# Editing a nanobody against a Capnocytophaga GH-E family nuclease

Target, a GH-E family nuclease from Capnocytophaga (possibly one domain of it): MDLLGLTRGKRVKDLPKNLQRRPKWRKETKDYLYENSEKTEDGKYISAKTGNPIEPGDEIIGHQNQSWREYQEATENQNKTRREVIDDYNDLSNLGFEDKRESSSDGGKYRGYEH

Starting nanobody, numbered sequentially along the chain: DVQLVESGGGLVQAGGSLRLSCAASGFTFYIADMYWGRQAPGKGREWVSGIEVLRSSTAYASSVKGRFTISRDNAKNTLYLQMNNLKPEDTALYYCVKAKGPVSGGAIDLSKAQYWGQGTQVTVSS

All structures and outcomes here come from prediction rather than measurement and may not reflect real binding.

## Round 1: I31E

When I31E is modeled, the complex is destabilized. In the binder's CDR1, I31 packs against the target's E28 and L92; with glutamate there, no reliable pose emerges. A negative charge probably suits neither the acidic neighbor nor the hydrophobic one. The starting design remains the incumbent, the best so far.

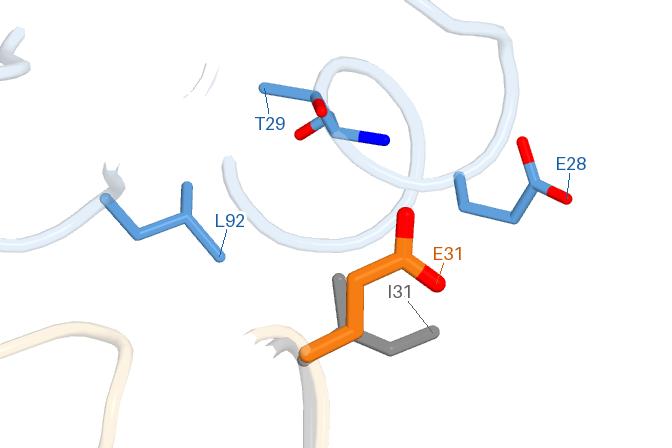
I31E overlaid on the earlier pose, with the old side chain gray, the new one orange and target residues E28, T29 and L92 blue. Dashes in these pictures mark polar contacts in a single prediction; the text goes by what most predictions agree on, which may be fewer bonds.

## Round 2: I31V and R55Q

The predicted effect of I31V with R55Q is strongly favorable for binding. V31 keeps isoleucine's contacts and adds the target's Y32, while in CDR2, Q55 grazes target S93 where arginine grazed L92 and S93. Elsewhere, binder T28 gains packing on target E28, binder Y30 gains a hydrogen bond to the backbone of target T29, and binder P102 loses its packing on target Y32. The smaller valine may let CDR1 seat better, though neither edit is isolated. Both enter the incumbent.

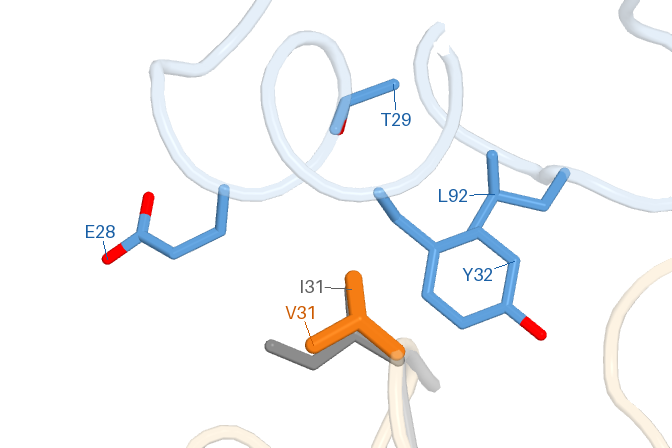
I31V with target residues E28, T29, Y32 and L92.

## Round 3: S56Q and P102W

S56Q with P102W appears to impair predicted binding. Q56 packs on and hydrogen-bonds to the target's S93, which serine only brushed. In CDR3, however, tryptophan only skims the target's N36, where proline packed. Losing that compact, rigid ring may cost more than the new bond repays. Neither edit is kept.

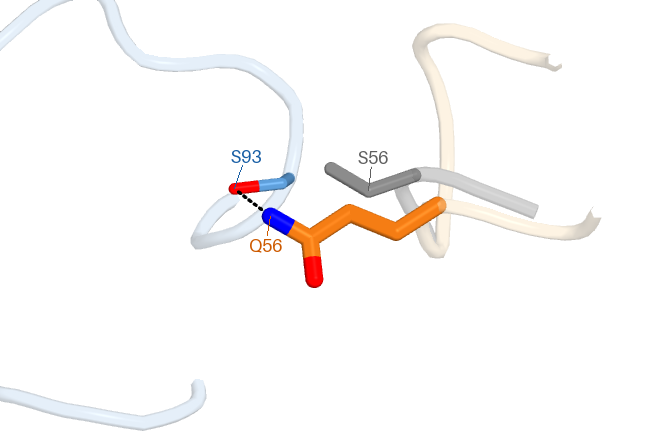
S56Q with target residue S93.

## Round 4: L54T and P102T

Applied to the incumbent, L54T with P102T is predicted to disfavor binding. Binder L54 packs on target Y32, whereas threonine merely grazes target L92, and T102 loses proline's hold on target N36. Binder D33, though unedited, also loses its hydrogen bond and packing with Y32. The small polar replacements seem to leave this target helix poorly held, and both are dropped.

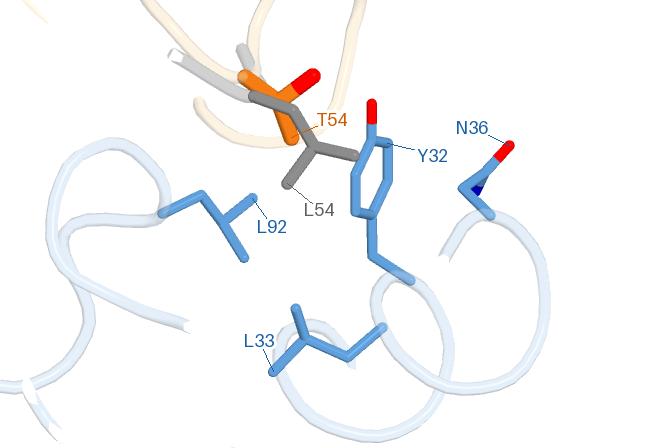
L54T with target residues Y32, L33, N36 and L92.

## Round 5: E52D and Q55Y

Once E52D and Q55Y are made, the binder is expected to grip more tightly than the incumbent. CDR2 position 52 has no stable target contact before or after. Y55 extends glutamine's light touch on target S93 to A48, L92, L95 and G96, but binder Y30 stops packing on L92 and binder L54 on target Y32. These contacts do not clearly explain the gain. Both edits carry forward.

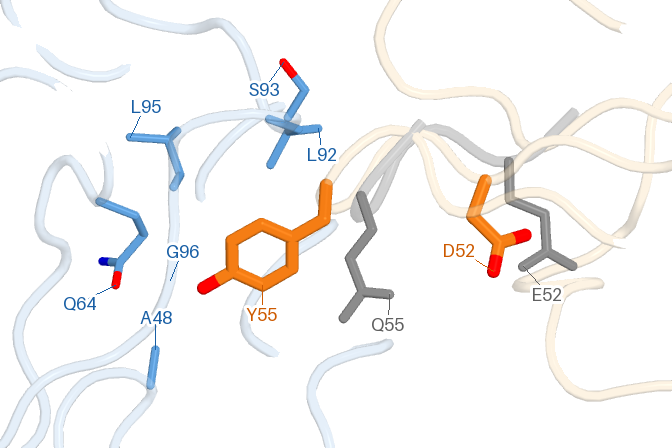
Q55Y and E52D with target residues including A48, L92, S93 and L95.

## Round 6: V53F and Y55K

When V53F and Y55K are modeled, the complex is greatly destabilized. The incumbent's V53, in CDR2, packs on the target's Y32 and L92 and forms a backbone-to-backbone hydrogen bond with S93. Phenylalanine keeps the packing but loses the bond, K55 makes no lasting contact, and the binder docks differently. The larger ring may hold the backbones apart. Both edits are discarded.

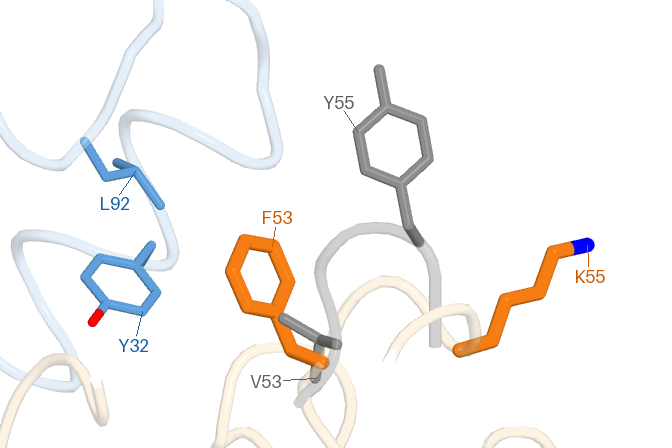
V53F and Y55K with target residues Y32 and L92, the old binder overlaid on the new pose.

## Round 7: Y30H and V53F

The computed effect of Y30H with V53F is strongly unfavorable. In CDR1, Y30 packs on the target's R26 and hydrogen-bonds to T29, including its backbone. The variant has no convincing pose. Histidine may be too short to replace tyrosine, but F53 could again be crowding the interface. The incumbent stands.

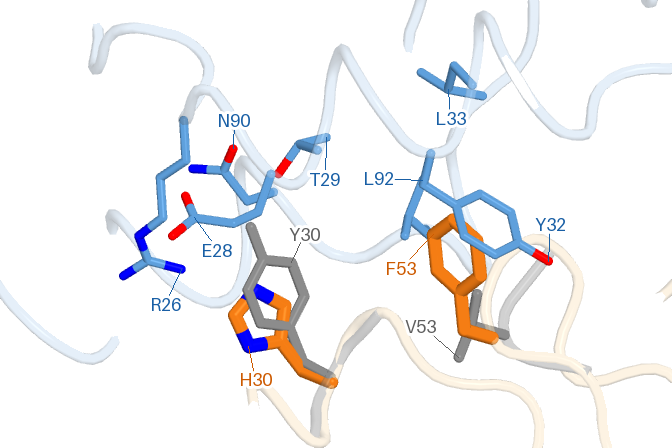
Y30H and V53F overlaid on the earlier pose, with target residues including R26, T29, Y32 and L92.

## Round 8: Y30F and V53R

Y30F with V53R appears to impair predicted binding severely, and the model cannot place the binder with confidence. Phenylalanine retains a ring that could lie against target R26 but has no hydroxyl for hydrogen bonding. Arginine puts a long, charged chain where valine fitted against target Y32 and L92. Either could be responsible, and neither is kept.

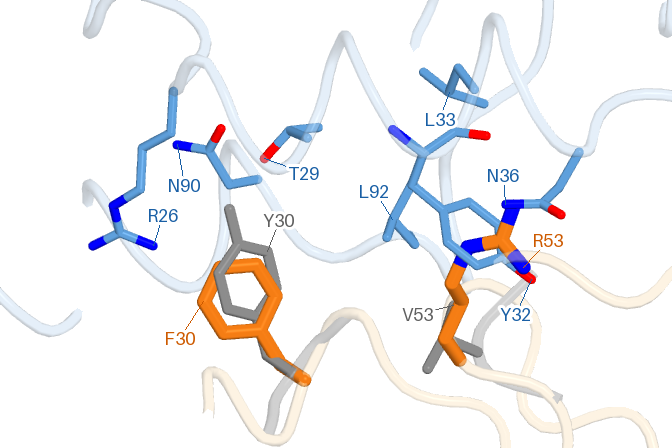
Y30F and V53R overlaid on the earlier pose, with target residues including R26, T29, Y32 and L92.

## Round 9: Y30F and L54I

Applied to the incumbent, Y30F with L54I strongly disfavors modeled binding. Binder L54 now only skims the target's Y32, L33, L92, S93 and L95, and isoleucine is a close relative, yet no dependable pose remains. Suspicion falls on the missing hydroxyl at binder position 30, although isoleucine's branching beside the backbone could also matter. Both edits are dropped.

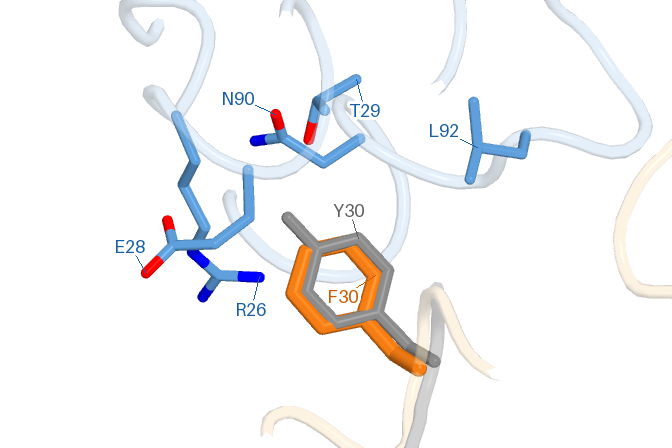
Y30F with target residues R26, E28, T29, N90 and L92.

## Round 10: V31A

Once V31A is made, the binder is expected to grip far more loosely than the incumbent. Valine packs against the target's E28, Y32 and L92; alanine only just reaches them. Binder Y30 regains packing on L92, which does not compensate. As a lone edit, this is good evidence that position 31 needs enough hydrophobic bulk to fill its niche. Valine stays.

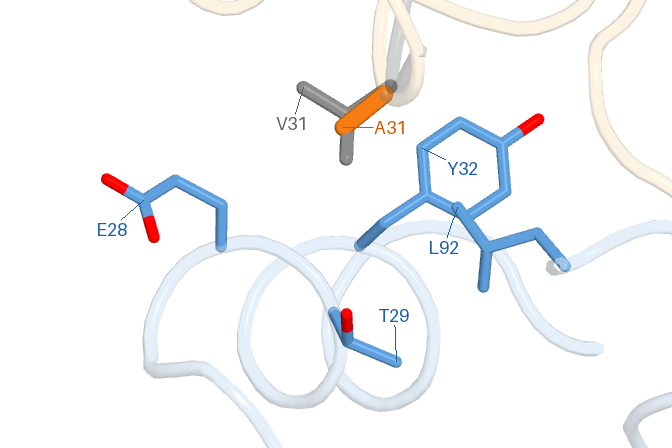
V31A with target residues E28, T29, Y32 and L92.

## Round 11: V31T and Y55I

When V31T and Y55I are modeled, the complex is sharply destabilized. T31 still packs on the target's E28 and L92 but loses Y32, and I55 brushes only S93 of the patch tyrosine covered. Binder Y30 and L54 recover packing on L92 and Y32, respectively. Threonine has valine's shape, so its polarity may be the problem, though the shorter reach at position 55 could contribute. Neither edit is kept.

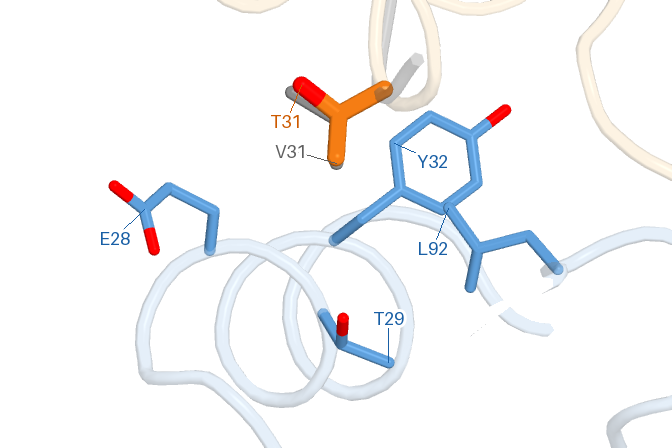
V31T with target residues E28, T29, Y32 and L92.

## Round 12: Y30R

The predicted effect of Y30R is strongly unfavorable for binding. With tyrosine's packing on target R26 and hydrogen bonding to target T29 removed, no trustworthy pose is found. Arginine can donate hydrogen bonds, but it is flexible and would bring positive charge near R26. This edit stands alone, so the loss belongs to position 30, and tyrosine stays.

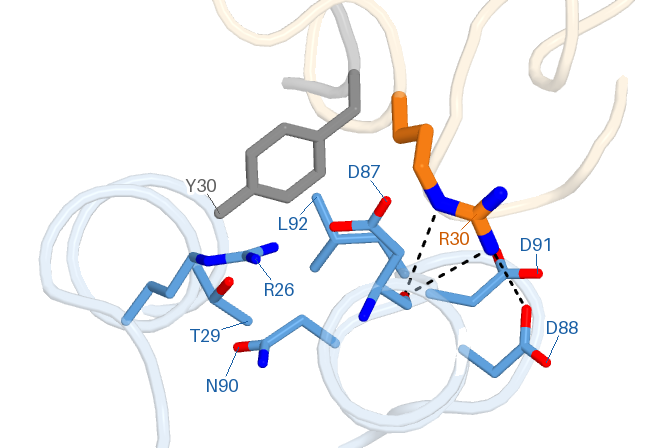
Y30R with target residues including R26, T29, N90 and L92.

## Round 13: Y55W and P102A

Y55W with P102A appears to weaken modeled binding greatly, leaving the pose uncertain. Tryptophan puts a broader ring where tyrosine rested lightly near the target's A48 and L95. Alanine removes the proline that packs on target N36 and may stiffen CDR3. The effects cannot be separated, and the incumbent is unchanged.

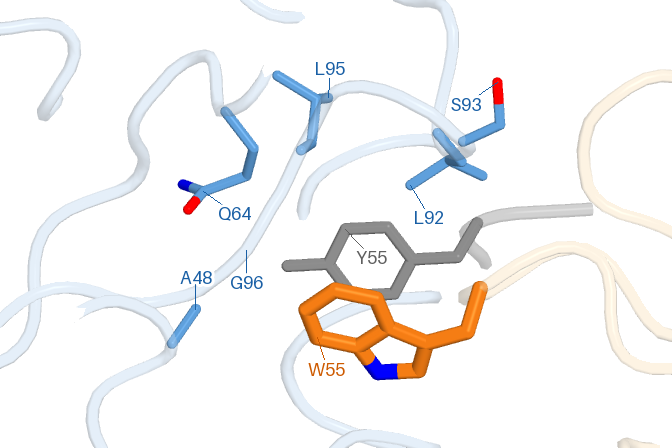
Y55W with target residues including A48, L92, S93 and L95.

## Round 14: Y30G

Applied to the incumbent, Y30G is predicted to disfavor binding strongly, and no reliable pose is found. Glycine offers no side chain to the target's R26 or T29 and probably loosens CDR1. Since it adds neither charge nor bulk, the result suggests that tyrosine's own interactions are needed. The edit is dropped.

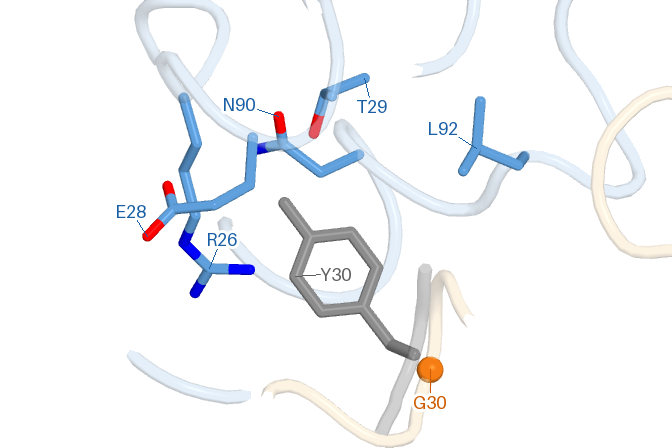
Y30G overlaid on the earlier pose, with target residues including R26, T29 and N90.

## Round 15: Y30S and G101F

Once Y30S and G101F are made, the expected grip is far looser than the incumbent's, with no settled pose. Serine has a hydroxyl but lacks tyrosine's reach and its ring for target R26. In CDR3, phenylalanine adds bulk where glycine just grazed target N36. Losing Y30 may be explanation enough, so little is learned about position 101. Neither edit is kept.

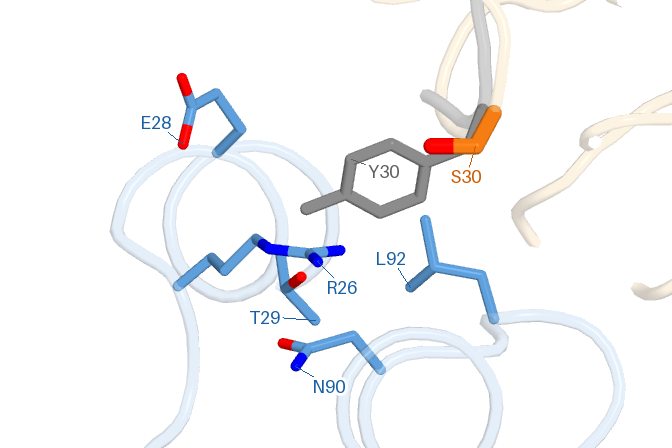
Y30S overlaid on the earlier pose, with target residues including R26, T29 and N90.

## Round 16: T28V and L54R

When T28V and L54R are modeled, the complex is destabilized. In CDR1, V28 packs on target E28 just as threonine did. R54 improves on leucine's light contacts by packing on target Y32 and hydrogen-bonding to S37, but binder D33 loses its own bond and packing with Y32. As in round 4, a setback accompanies the loss of D33's contacts, which may matter more than the new ones. The incumbent stands.

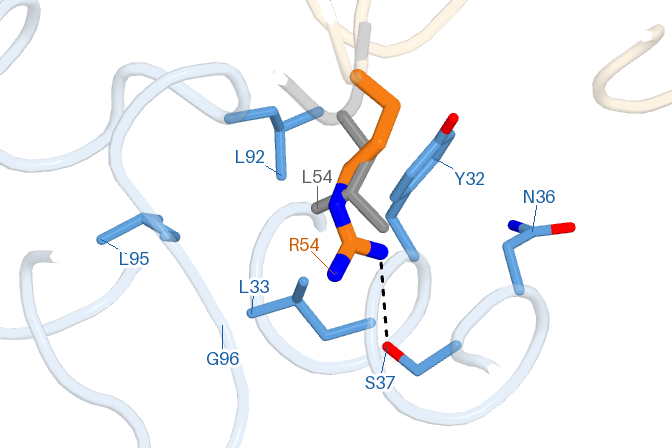
L54R with target residues including Y32, L33, N36 and S37.

## Round 17: L54V and G101Q

The computed effect of L54V with G101Q is strongly unfavorable, and the binder's placement becomes unreliable. Valine shortens a side chain that only skimmed the target around Y32 and L92, while glutamine adds one beside target N36. Such light contacts explain little, so altered loop shapes may be involved. Both edits are discarded.

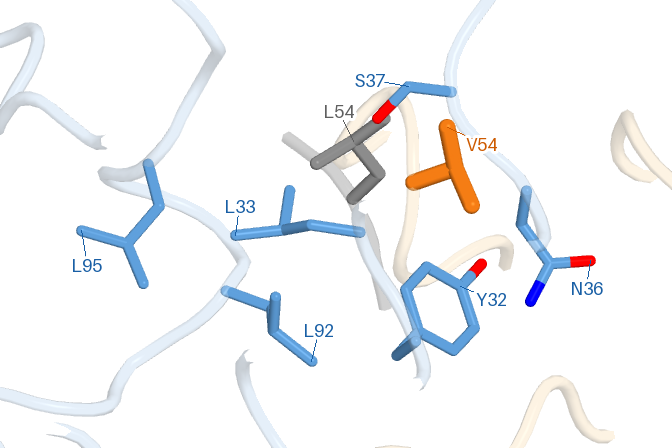
L54V overlaid on the earlier pose, with target residues including Y32, L33, L92 and L95.

## Round 18: Y55R

Y55R appears to improve predicted binding. Arginine, the starting residue here, brushes the target's A48, L92 and S93, giving up tyrosine's touch on L95 and G96, and binder Y30 packs on L92 again. That recovery may help, but it also occurred in rounds 10 and 11, so the contacts do not fully explain the gain. The edit enters the incumbent.

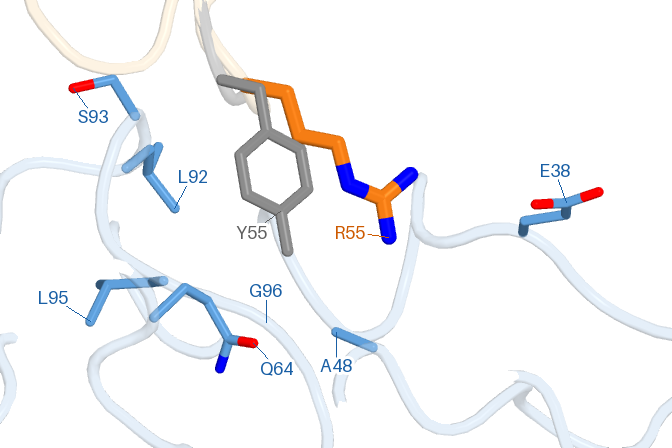
Y55R with target residues including A48, L92, S93 and L95.

## The resulting design

The round 18 design is the best overall. It differs from the start only by I31V and E52D, yet it is predicted to bind far better, with a moderately confident interface.

Final nanobody: DVQLVESGGGLVQAGGSLRLSCAASGFTFYVADMYWGRQAPGKGREWVSGIDVLRSSTAYASSVKGRFTISRDNAKNTLYLQMNNLKPEDTALYYCVKAKGPVSGGAIDLSKAQYWGQGTQVTVSS

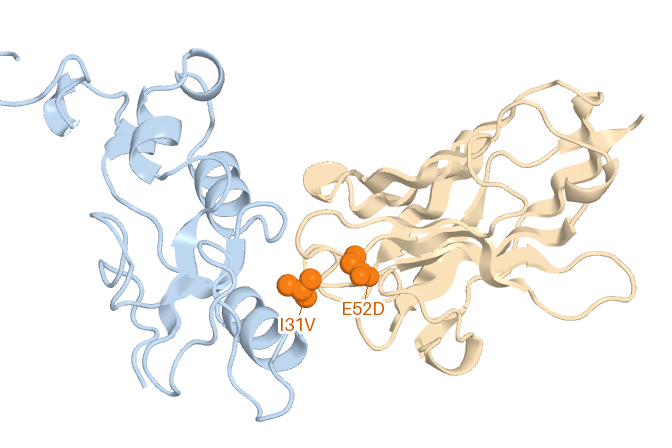
The whole final complex, with the target pale blue, the binder pale orange and side chains that differ from the start as orange spheres.

## What this target wants

The predictions favor a binder that holds the target's helix from E28 to N36 together with loop residues R26, L92 and S93. In CDR1, they favor tyrosine at 30, packing on target R26, N90 and L92 and hydrogen-bonding to T29; every variant replacing it fares far worse. Position 31 suits a compact hydrophobe, valine, against target E28, Y32 and L92. Binder T28 adds packing on E28, and binder D33 packs on and hydrogen-bonds to Y32.

In CDR2, the predictions favor valine at 53, against target Y32 and L92 with its backbone bonded to S93. They also favor keeping the binder's L54, G101 and P102, the last packing on target N36, although these and V53 were only changed in paired edits. Binder position 55 makes light contact and prefers arginine to tyrosine, while D52 has no clear contact role.

The predictions argue against replacing Y30, putting a tiny or polar residue at 31, enlarging 53, or gaining peripheral hydrogen bonds at the expense of the contacts with target Y32 and N36.